# Editing a nanobody against a Leptospira PF05258 family protein

The target was a PF05258 family protein from Leptospira borgpetersenii, or possibly one domain of it: MKEDLIPSKKIETSEFNVILSQMGITEDNLRERIFVHTLRNRWKEIVGPVFASHSEIDSIRSNRLRILVSHNAYKQELLFLQNRIIRESVRFVGKGIVRSIEISIGKLTTFYSPVLPETKEKKA

The starting binder was a 120-residue nanobody: EVQLVESGGGLVQAGGSLRLSCAASGFTIDNDLMTWYRQAPGKEREWVAAIISDGITGYADSVKGRFTISRDNSKNTVYLQMNSLKPEDTAVYYCNVYRLIGGGFVPRYWGQGTQVTVSS

A model of the two together, with the target as the first chain:
């Protein structure tokens, strides 16, 4: 089914490559940014409010969703949620985009100074 | 039904400014590559500017430093601020959305365009 204009293959490729070059990104990077943005907007829904406040999506690379957590305690618990995260991601970005997760520890964009391990709050 | 409606075009003297708007309906601009193109009489349509949801922008060399693309998600609208306009900027300006379909980006929807005329 066609929901869009069918562009000339030659013209589309030429113009699109110029756009990417002037944006300073590759097509894969553009694809990654769109998927990451989509999942970030739904992150609280995917992992619940507690994990969303202590984690953030960093990137998608080679079908791996890279997640940054504020403390090591959250890393192990988010790994337990891997299959849920993958299933929920299909609803928002489609099948095959996220096939596994990768978790690193570090400072969150909205988290300036982690002083102590944060208290865990779990949804049932 | 998806629609893109451009507005804000007009007649302006060289050195002047205009702000174009592209109002989207039938989809949210939140997750797409939004672009501006222009076409002058007797010339091929050319890309002008692009923006994606996380704020990355790009511009054609001919407008860099003079034009600024921006968006307002609350109004589902993309803007093109055009400053220091030159007669060669005279064209019909079109808003376009690229969508990711089947793993490829396609320029899926076009507006009807808005005329910008810059007099010397």

The site was largely helical, with a hydrophobic patch (target Phe16, Ile19, Met23, Leu30 and Ile34) bordered by polar residues such as Arg33, His37 and Asn41. The nanobody covered the patch with CDR2, CDR3 and framework Trp47, while CDR1 reached the polar edge. Numbering is sequential along each chain and follows no antibody scheme.

All structures and outcomes here were computed, and no binding was measured.

## A50Y+Y98S+V106N

A50Y+Y98S+V106N made the modelled interaction far weaker than in the starting design. Binder Ala50 had rested against target Met23, and binder Tyr98 against target Phe16 and Ile19, while position 106 had no lasting partner. Crowding at 50 or loss of the ring at 98 could have been responsible, but the variant could not be placed reliably.

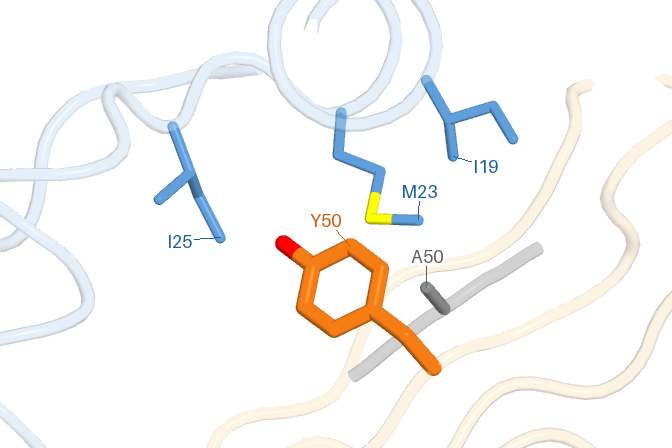
A50Y is shown near target Ile19, Met23 and Ile25, with the old side chain gray, the new one orange and target residues blue. Only one of the repeated predictions is pictured each time, with dashes for its possible hydrogen bonds; only those that persist from model to model count as bonds in the text.

## S53K+G58R+G104L

With S53K+G58R+G104L, the nanobody was much less likely to bind, by the model. Binder Ser53 had sat against target His37, and both glycines had only grazed the target. Every edit added bulk, but without a dependable binding geometry the cause remained uncertain.

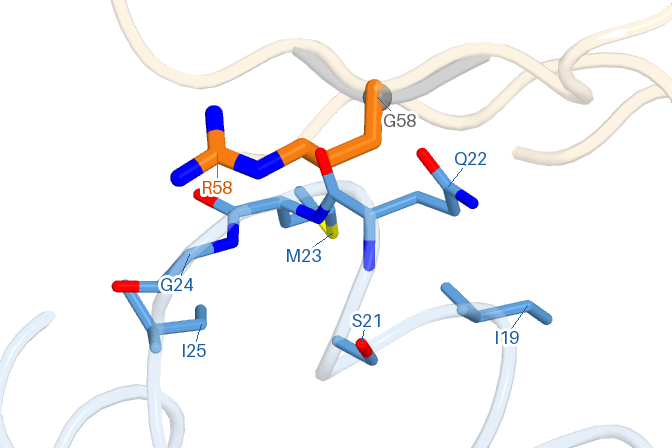
G58R is laid onto the earlier pose beside target Gln22, Met23 and Ile25.

## T57S+V106M+R108L

Predicted affinity was about the same after T57S+V106M+R108L, so the starting design remained the current lead. These positions made little or no contact before or after. Elsewhere, binder Arg45 gained a salt bridge to target Glu15, perhaps offsetting lost contacts with target Gln22 and Met23.

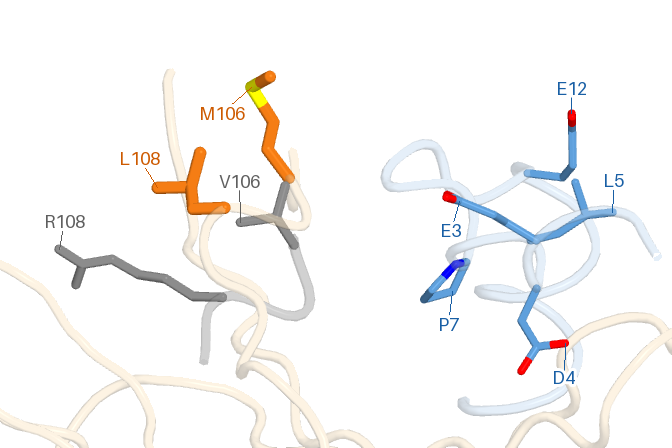
R108L and V106M appear with target Leu5, Pro7 and Glu12.

## I56L

I56L was expected to enhance affinity and became the current lead. In CDR2, Ile56 had contacted target Met23 and Arg33; leucine kept both and also reached target Ile25. Leucine branches farther from the backbone, which probably suited this hydrophobic edge. Nearby, binder Ser53 and Asp54 gained contacts with target His37, although the framework lost some with target Val18 and Gln22.

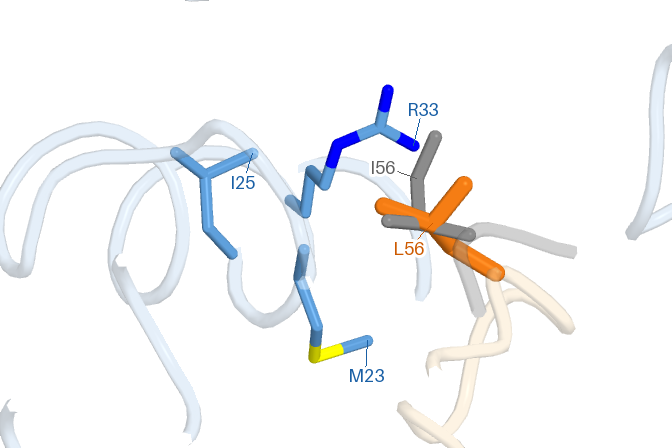
I56L is shown with target Met23, Ile25 and Arg33.

## N31D+L56S

The modelled interaction got weaker with N31D+L56S. Binder Ser56 formed a hydrogen bond to target Arg33 but gave up leucine's packing, and in CDR1, Asp31 lost the hydrogen bond that asparagine had made to target Thr38. Either loss could have mattered.

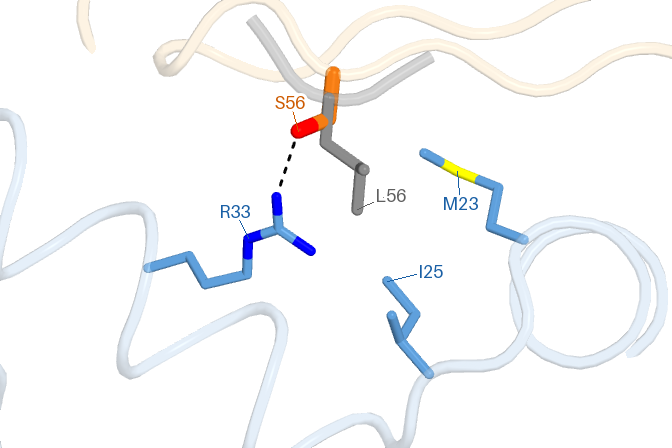
L56S appears beside target Met23, Ile25 and Arg33.

## L33F+G58R

L33F+G58R was expected neither to help nor to hurt, and was not kept. Binder Phe33 pressed against target Phe16, Ile19, Met23 and Leu30, which leucine had only brushed in the current lead. Binder Arg58 hydrogen-bonded to the backbone of target Met23. The nanobody shifted, and the added contacts did not explain the lack of gain.

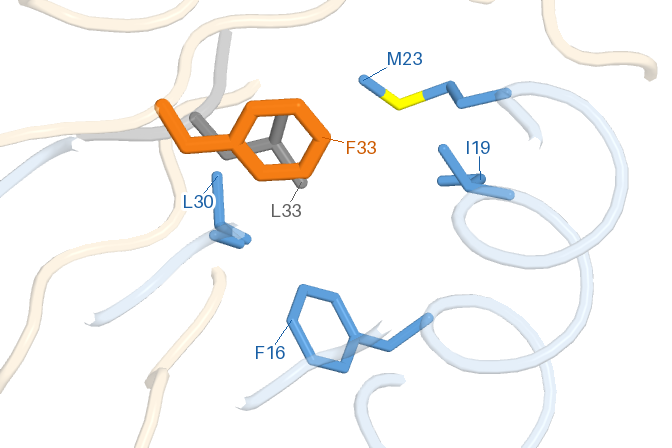
L33F is drawn among target Phe16, Ile19, Met23 and Leu30.

## G58F+Y98E+Y109F

G58F+Y98E+Y109F was expected to reduce affinity sharply. The nanobody adopted a different pose, with its Phe58 against target Ile25, Leu30 and Ile34 and position 109 still unengaged. In CDR3, Glu98 paired with target Arg31, whereas tyrosine had covered target Phe16 and Ile19. A carboxylate was plausibly a poor match for that nonpolar surface.

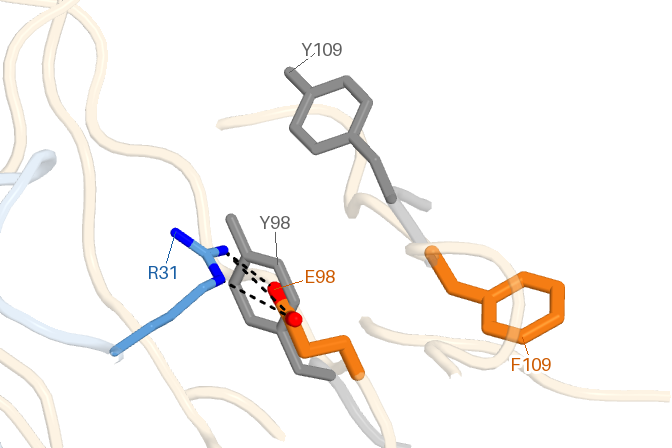
Y98E and Y109F are shown with target Arg31, the old binder laid onto the new pose.

## D54E+F105Y

By the model, D54E+F105Y made binding far less likely. Binder Phe105 had nestled among target Phe16, Glu27, Leu30, Arg31 and Ile34, but tyrosine held no stable contact in the shifted pose. Binder Glu54 lost aspartate's salt bridge to target Arg33 and lay against target Lys120. Both edits were conservative, yet an extra hydroxyl or methylene may have spoiled a close fit.

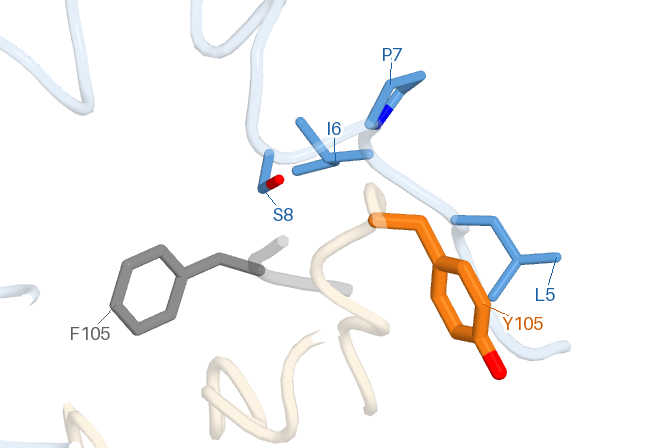
F105Y appears with target Leu5, Ile6, Pro7 and Ser8, the old binder laid onto the new pose.

## R108N

R108N left the modelled interaction essentially unchanged and was not carried forward. Arginine had skimmed target Leu5, and asparagine skimmed target Pro7 and Ser8, suggesting that this CDR3 position contributed little.

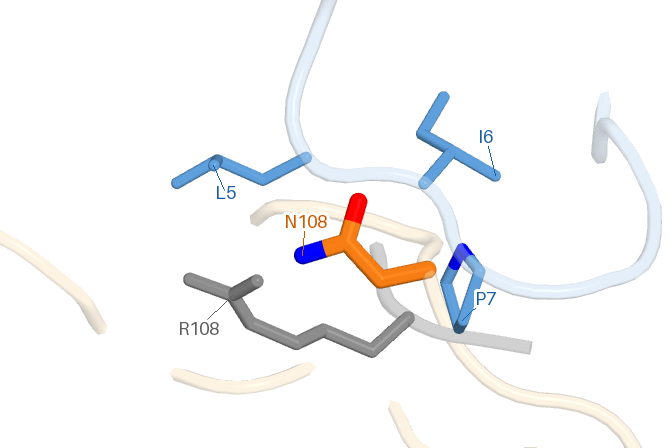
R108N is shown near target Leu5, Ile6 and Pro7.

## A50V+D54L+T57I

A50V+D54L+T57I was expected to hurt badly. Although the pose moved, binder positions 50 and 57 kept their relationships with target Met23. Binder Leu54, being uncharged, could not retain the salt bridge to target Arg33, making it the likeliest cause, though it was not tested alone.

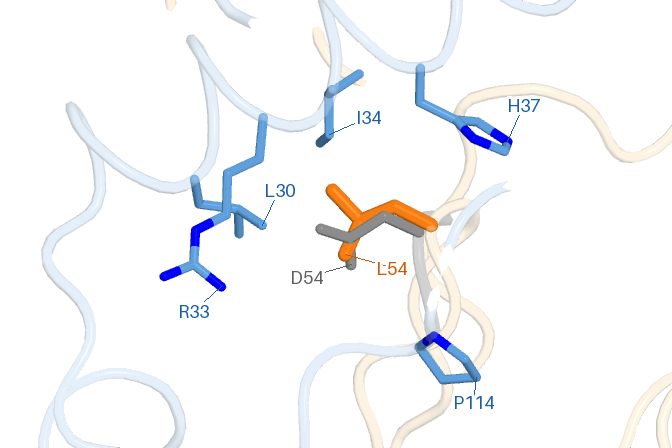
D54L is drawn with target Leu30, Arg33, Ile34 and His37.

## N31E+S53G+G104R

The modelled interaction got stronger with N31E+S53G+G104R, which joined I56L in the current lead. Binder Asn31 had hydrogen-bonded to target Thr38. The longer glutamate lay against that residue, hydrogen-bonded to target Asn41 and formed a salt bridge with target Arg42.

Binder Gly53 kept the backbone hydrogen bond to target His37, while binder Arg104 had no consistent partner at this stage. The pose shifted, and binder Asp30 engaged target His37 and Asn41. A better match to the polar edge seemed likely, but no single edit could be credited.

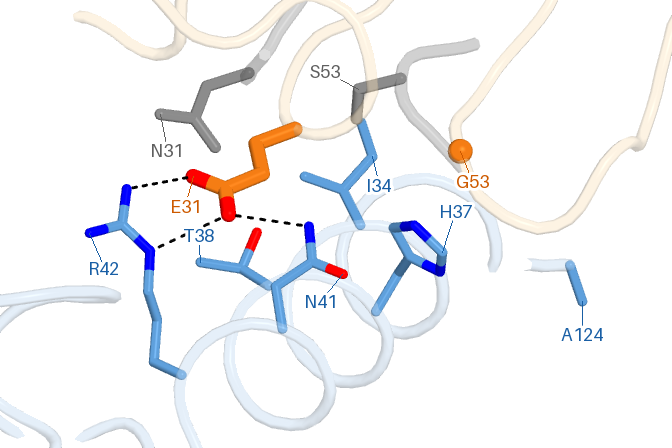
N31E and S53G appear with target His37, Thr38, Asn41 and Arg42.

## D54N+L56T

A large drop in predicted affinity followed D54N+L56T. Neutral Asn54 in the binder lost hold of target Arg33, and the shorter Thr56 retained only target Met23. As the nanobody moved, CDR1 also lost its hydrogen bonds to target Asn41, suggesting that CDR2 helped position the neighbouring loop.

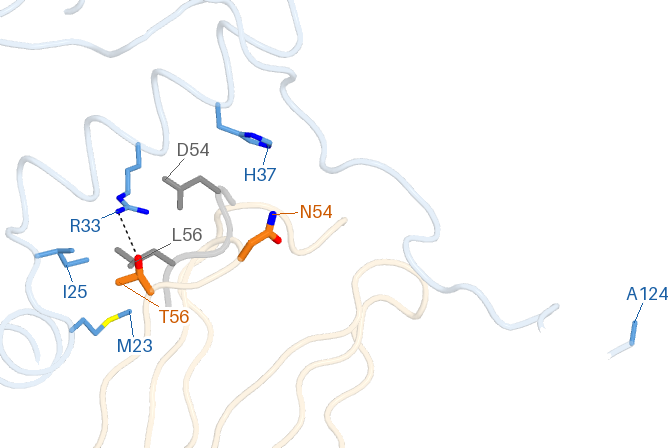
L56T and D54N are shown with target Met23, Ile25, Arg33 and His37.

## D32N+L100W

D32N+L100W was expected to help, and both edits entered the current lead. Binder Trp100 lay against target Arg31 and Phe35, as leucine had, and its broad ring may have suited these flat side-chain groups better. Binder Asn32 lightly touched target Ile34, where aspartate had made no lasting contact, so removing that charge may also have contributed. The gain came despite a lost backbone hydrogen bond from binder Gly103 to target Arg31.

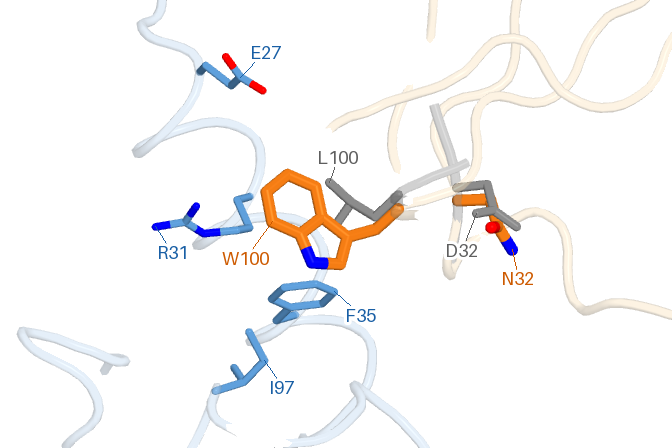
L100W and D32N are drawn with target Glu27, Arg31, Phe35 and Ile97.

## T57D+F105I

T57D+F105I weakened the modelled interaction. Binder position 57 stayed marginal, but in a shifted pose Ile105 kept only target Phe16 of phenylalanine's partners. The smaller, branched side chain probably could not span the same surface.

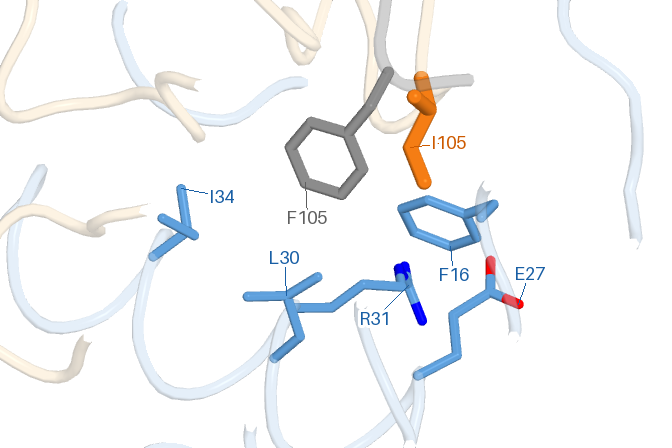
F105I appears among target Phe16, Glu27, Leu30, Arg31 and Ile34.

## L56D

L56D was expected to reduce affinity. Aspartate gained a salt bridge to target Arg33 and still touched target Met23, but lost target Ile25. Binder Leu33, Ala50 and Ile52 also lost hydrophobic contacts. This single edit suggested that packing was worth more at position 56 than another charge pair.

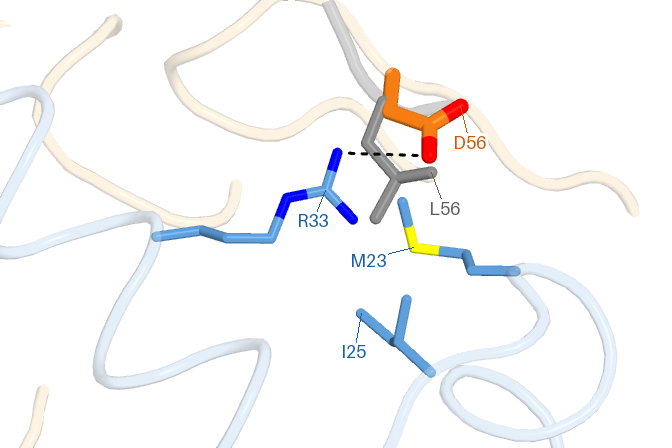
L56D is shown beside target Met23, Ile25 and Arg33.

## L33T+L56F

The L33T+L56F variant was far less likely to bind, by the model. Binder Phe56 kept leucine's partners, while Thr33 lost the packing against target Met23. The pose shifted, separating binder Ile52 from target Ile34. Either a polar residue facing the hydrophobic patch or excess bulk at 56 could have disturbed the fit.

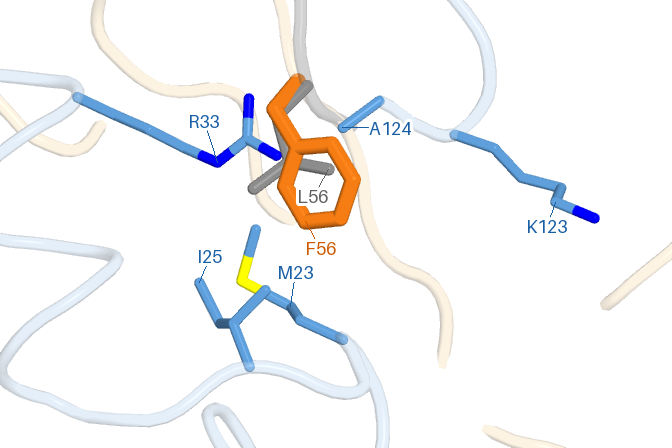
L56F is drawn with target Met23, Ile25 and Arg33.

## L33I+D54Y

With L33I+D54Y, the modelled interaction became much weaker. Binder Ile33 exchanged target Met23 for Phe16, Leu30 and Ile34. Binder Tyr54 still lay against target Arg33 but formed no salt bridge, and binder Ile52 and Leu56 lost their packing on that arginine. The missing charge was again a plausible cause.

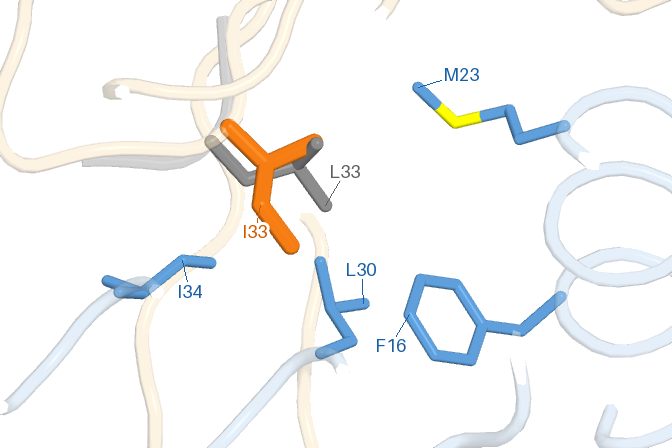
L33I appears with target Phe16, Met23, Leu30 and Ile34.

## G53D

G53D was expected to hurt greatly. Glycine had bonded to target His37 through the backbone; aspartate contacted His37 too and added a salt bridge to target Arg33. Meanwhile, binder Asp30 lost its hydrogen bond to that histidine, and binder Asp54 its packing on that arginine. The acids may have competed for partners, though the contacts did not fully explain so large a drop.

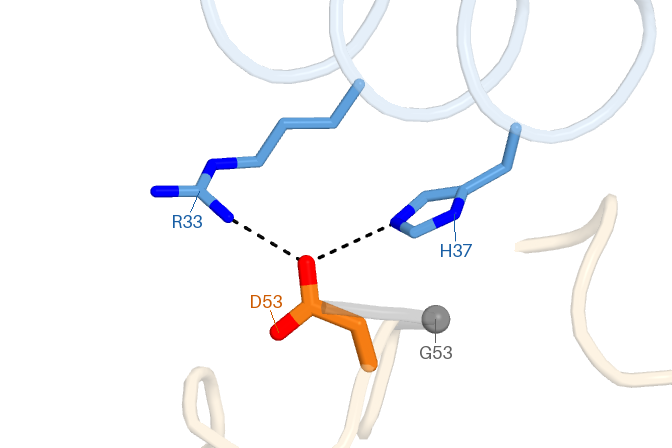
G53D is shown with target Arg33 and His37, the old binder laid onto the new pose.

## N31E+D32N+S53G+I56L+L100W+G104R

The best design overall carried these edits and was predicted to bind far more strongly than the start.

Its sequence was: EVQLVESGGGLVQAGGSLRLSCAASGFTIDENLMTWYRQAPGKEREWVAAIIGDGLTGYADSVKGRFTISRDNSKNTVYLQMNSLKPEDTAVYYCNVYRWIGGRFVPRYWGQGTQVTVSS

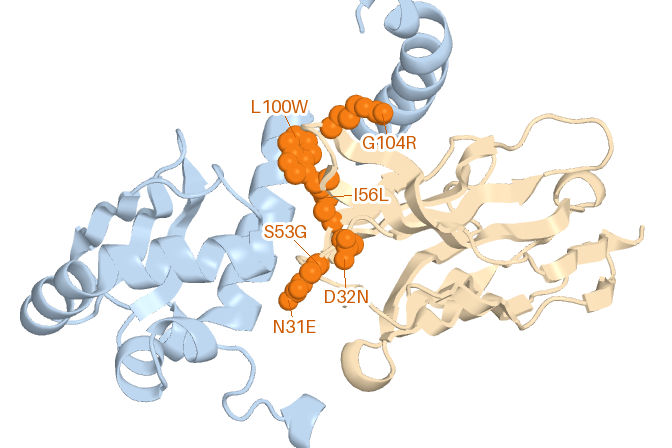
The final complex shows the target in pale blue, the binder in pale orange and side chains that differ from the start as orange spheres.

## What the target wants from a binder

The predictions favored close nonpolar packing over the target's hydrophobic patch. Binder Tyr98 and Phe105 supplied aromatic rings, and binder Leu33, Ala50, Ile52 and Leu56 surrounded target Met23. Leucine at 56, reaching target Ile25, was the only improvement isolated by a single edit. Binder Trp47 and Trp100 extended the packing to target Val18 and Phe35, respectively.

At the polar edge, the predictions favored precisely placed acids: binder Asp54 for target Arg33, binder Asp30 for target His37 and Asn41, and binder Glu31 for target Asn41 and Arg42. Binder Arg104 also paired with target Glu12 in the final model, and position 53 fared best when small.

The predictions argued against aspartate at binder position 53 or 56. Every variant replacing binder Ala50, Asp54, Tyr98 or Phe105 also fared worse, although each carried other edits. An added salt bridge was not favored when it came at the expense of existing packing.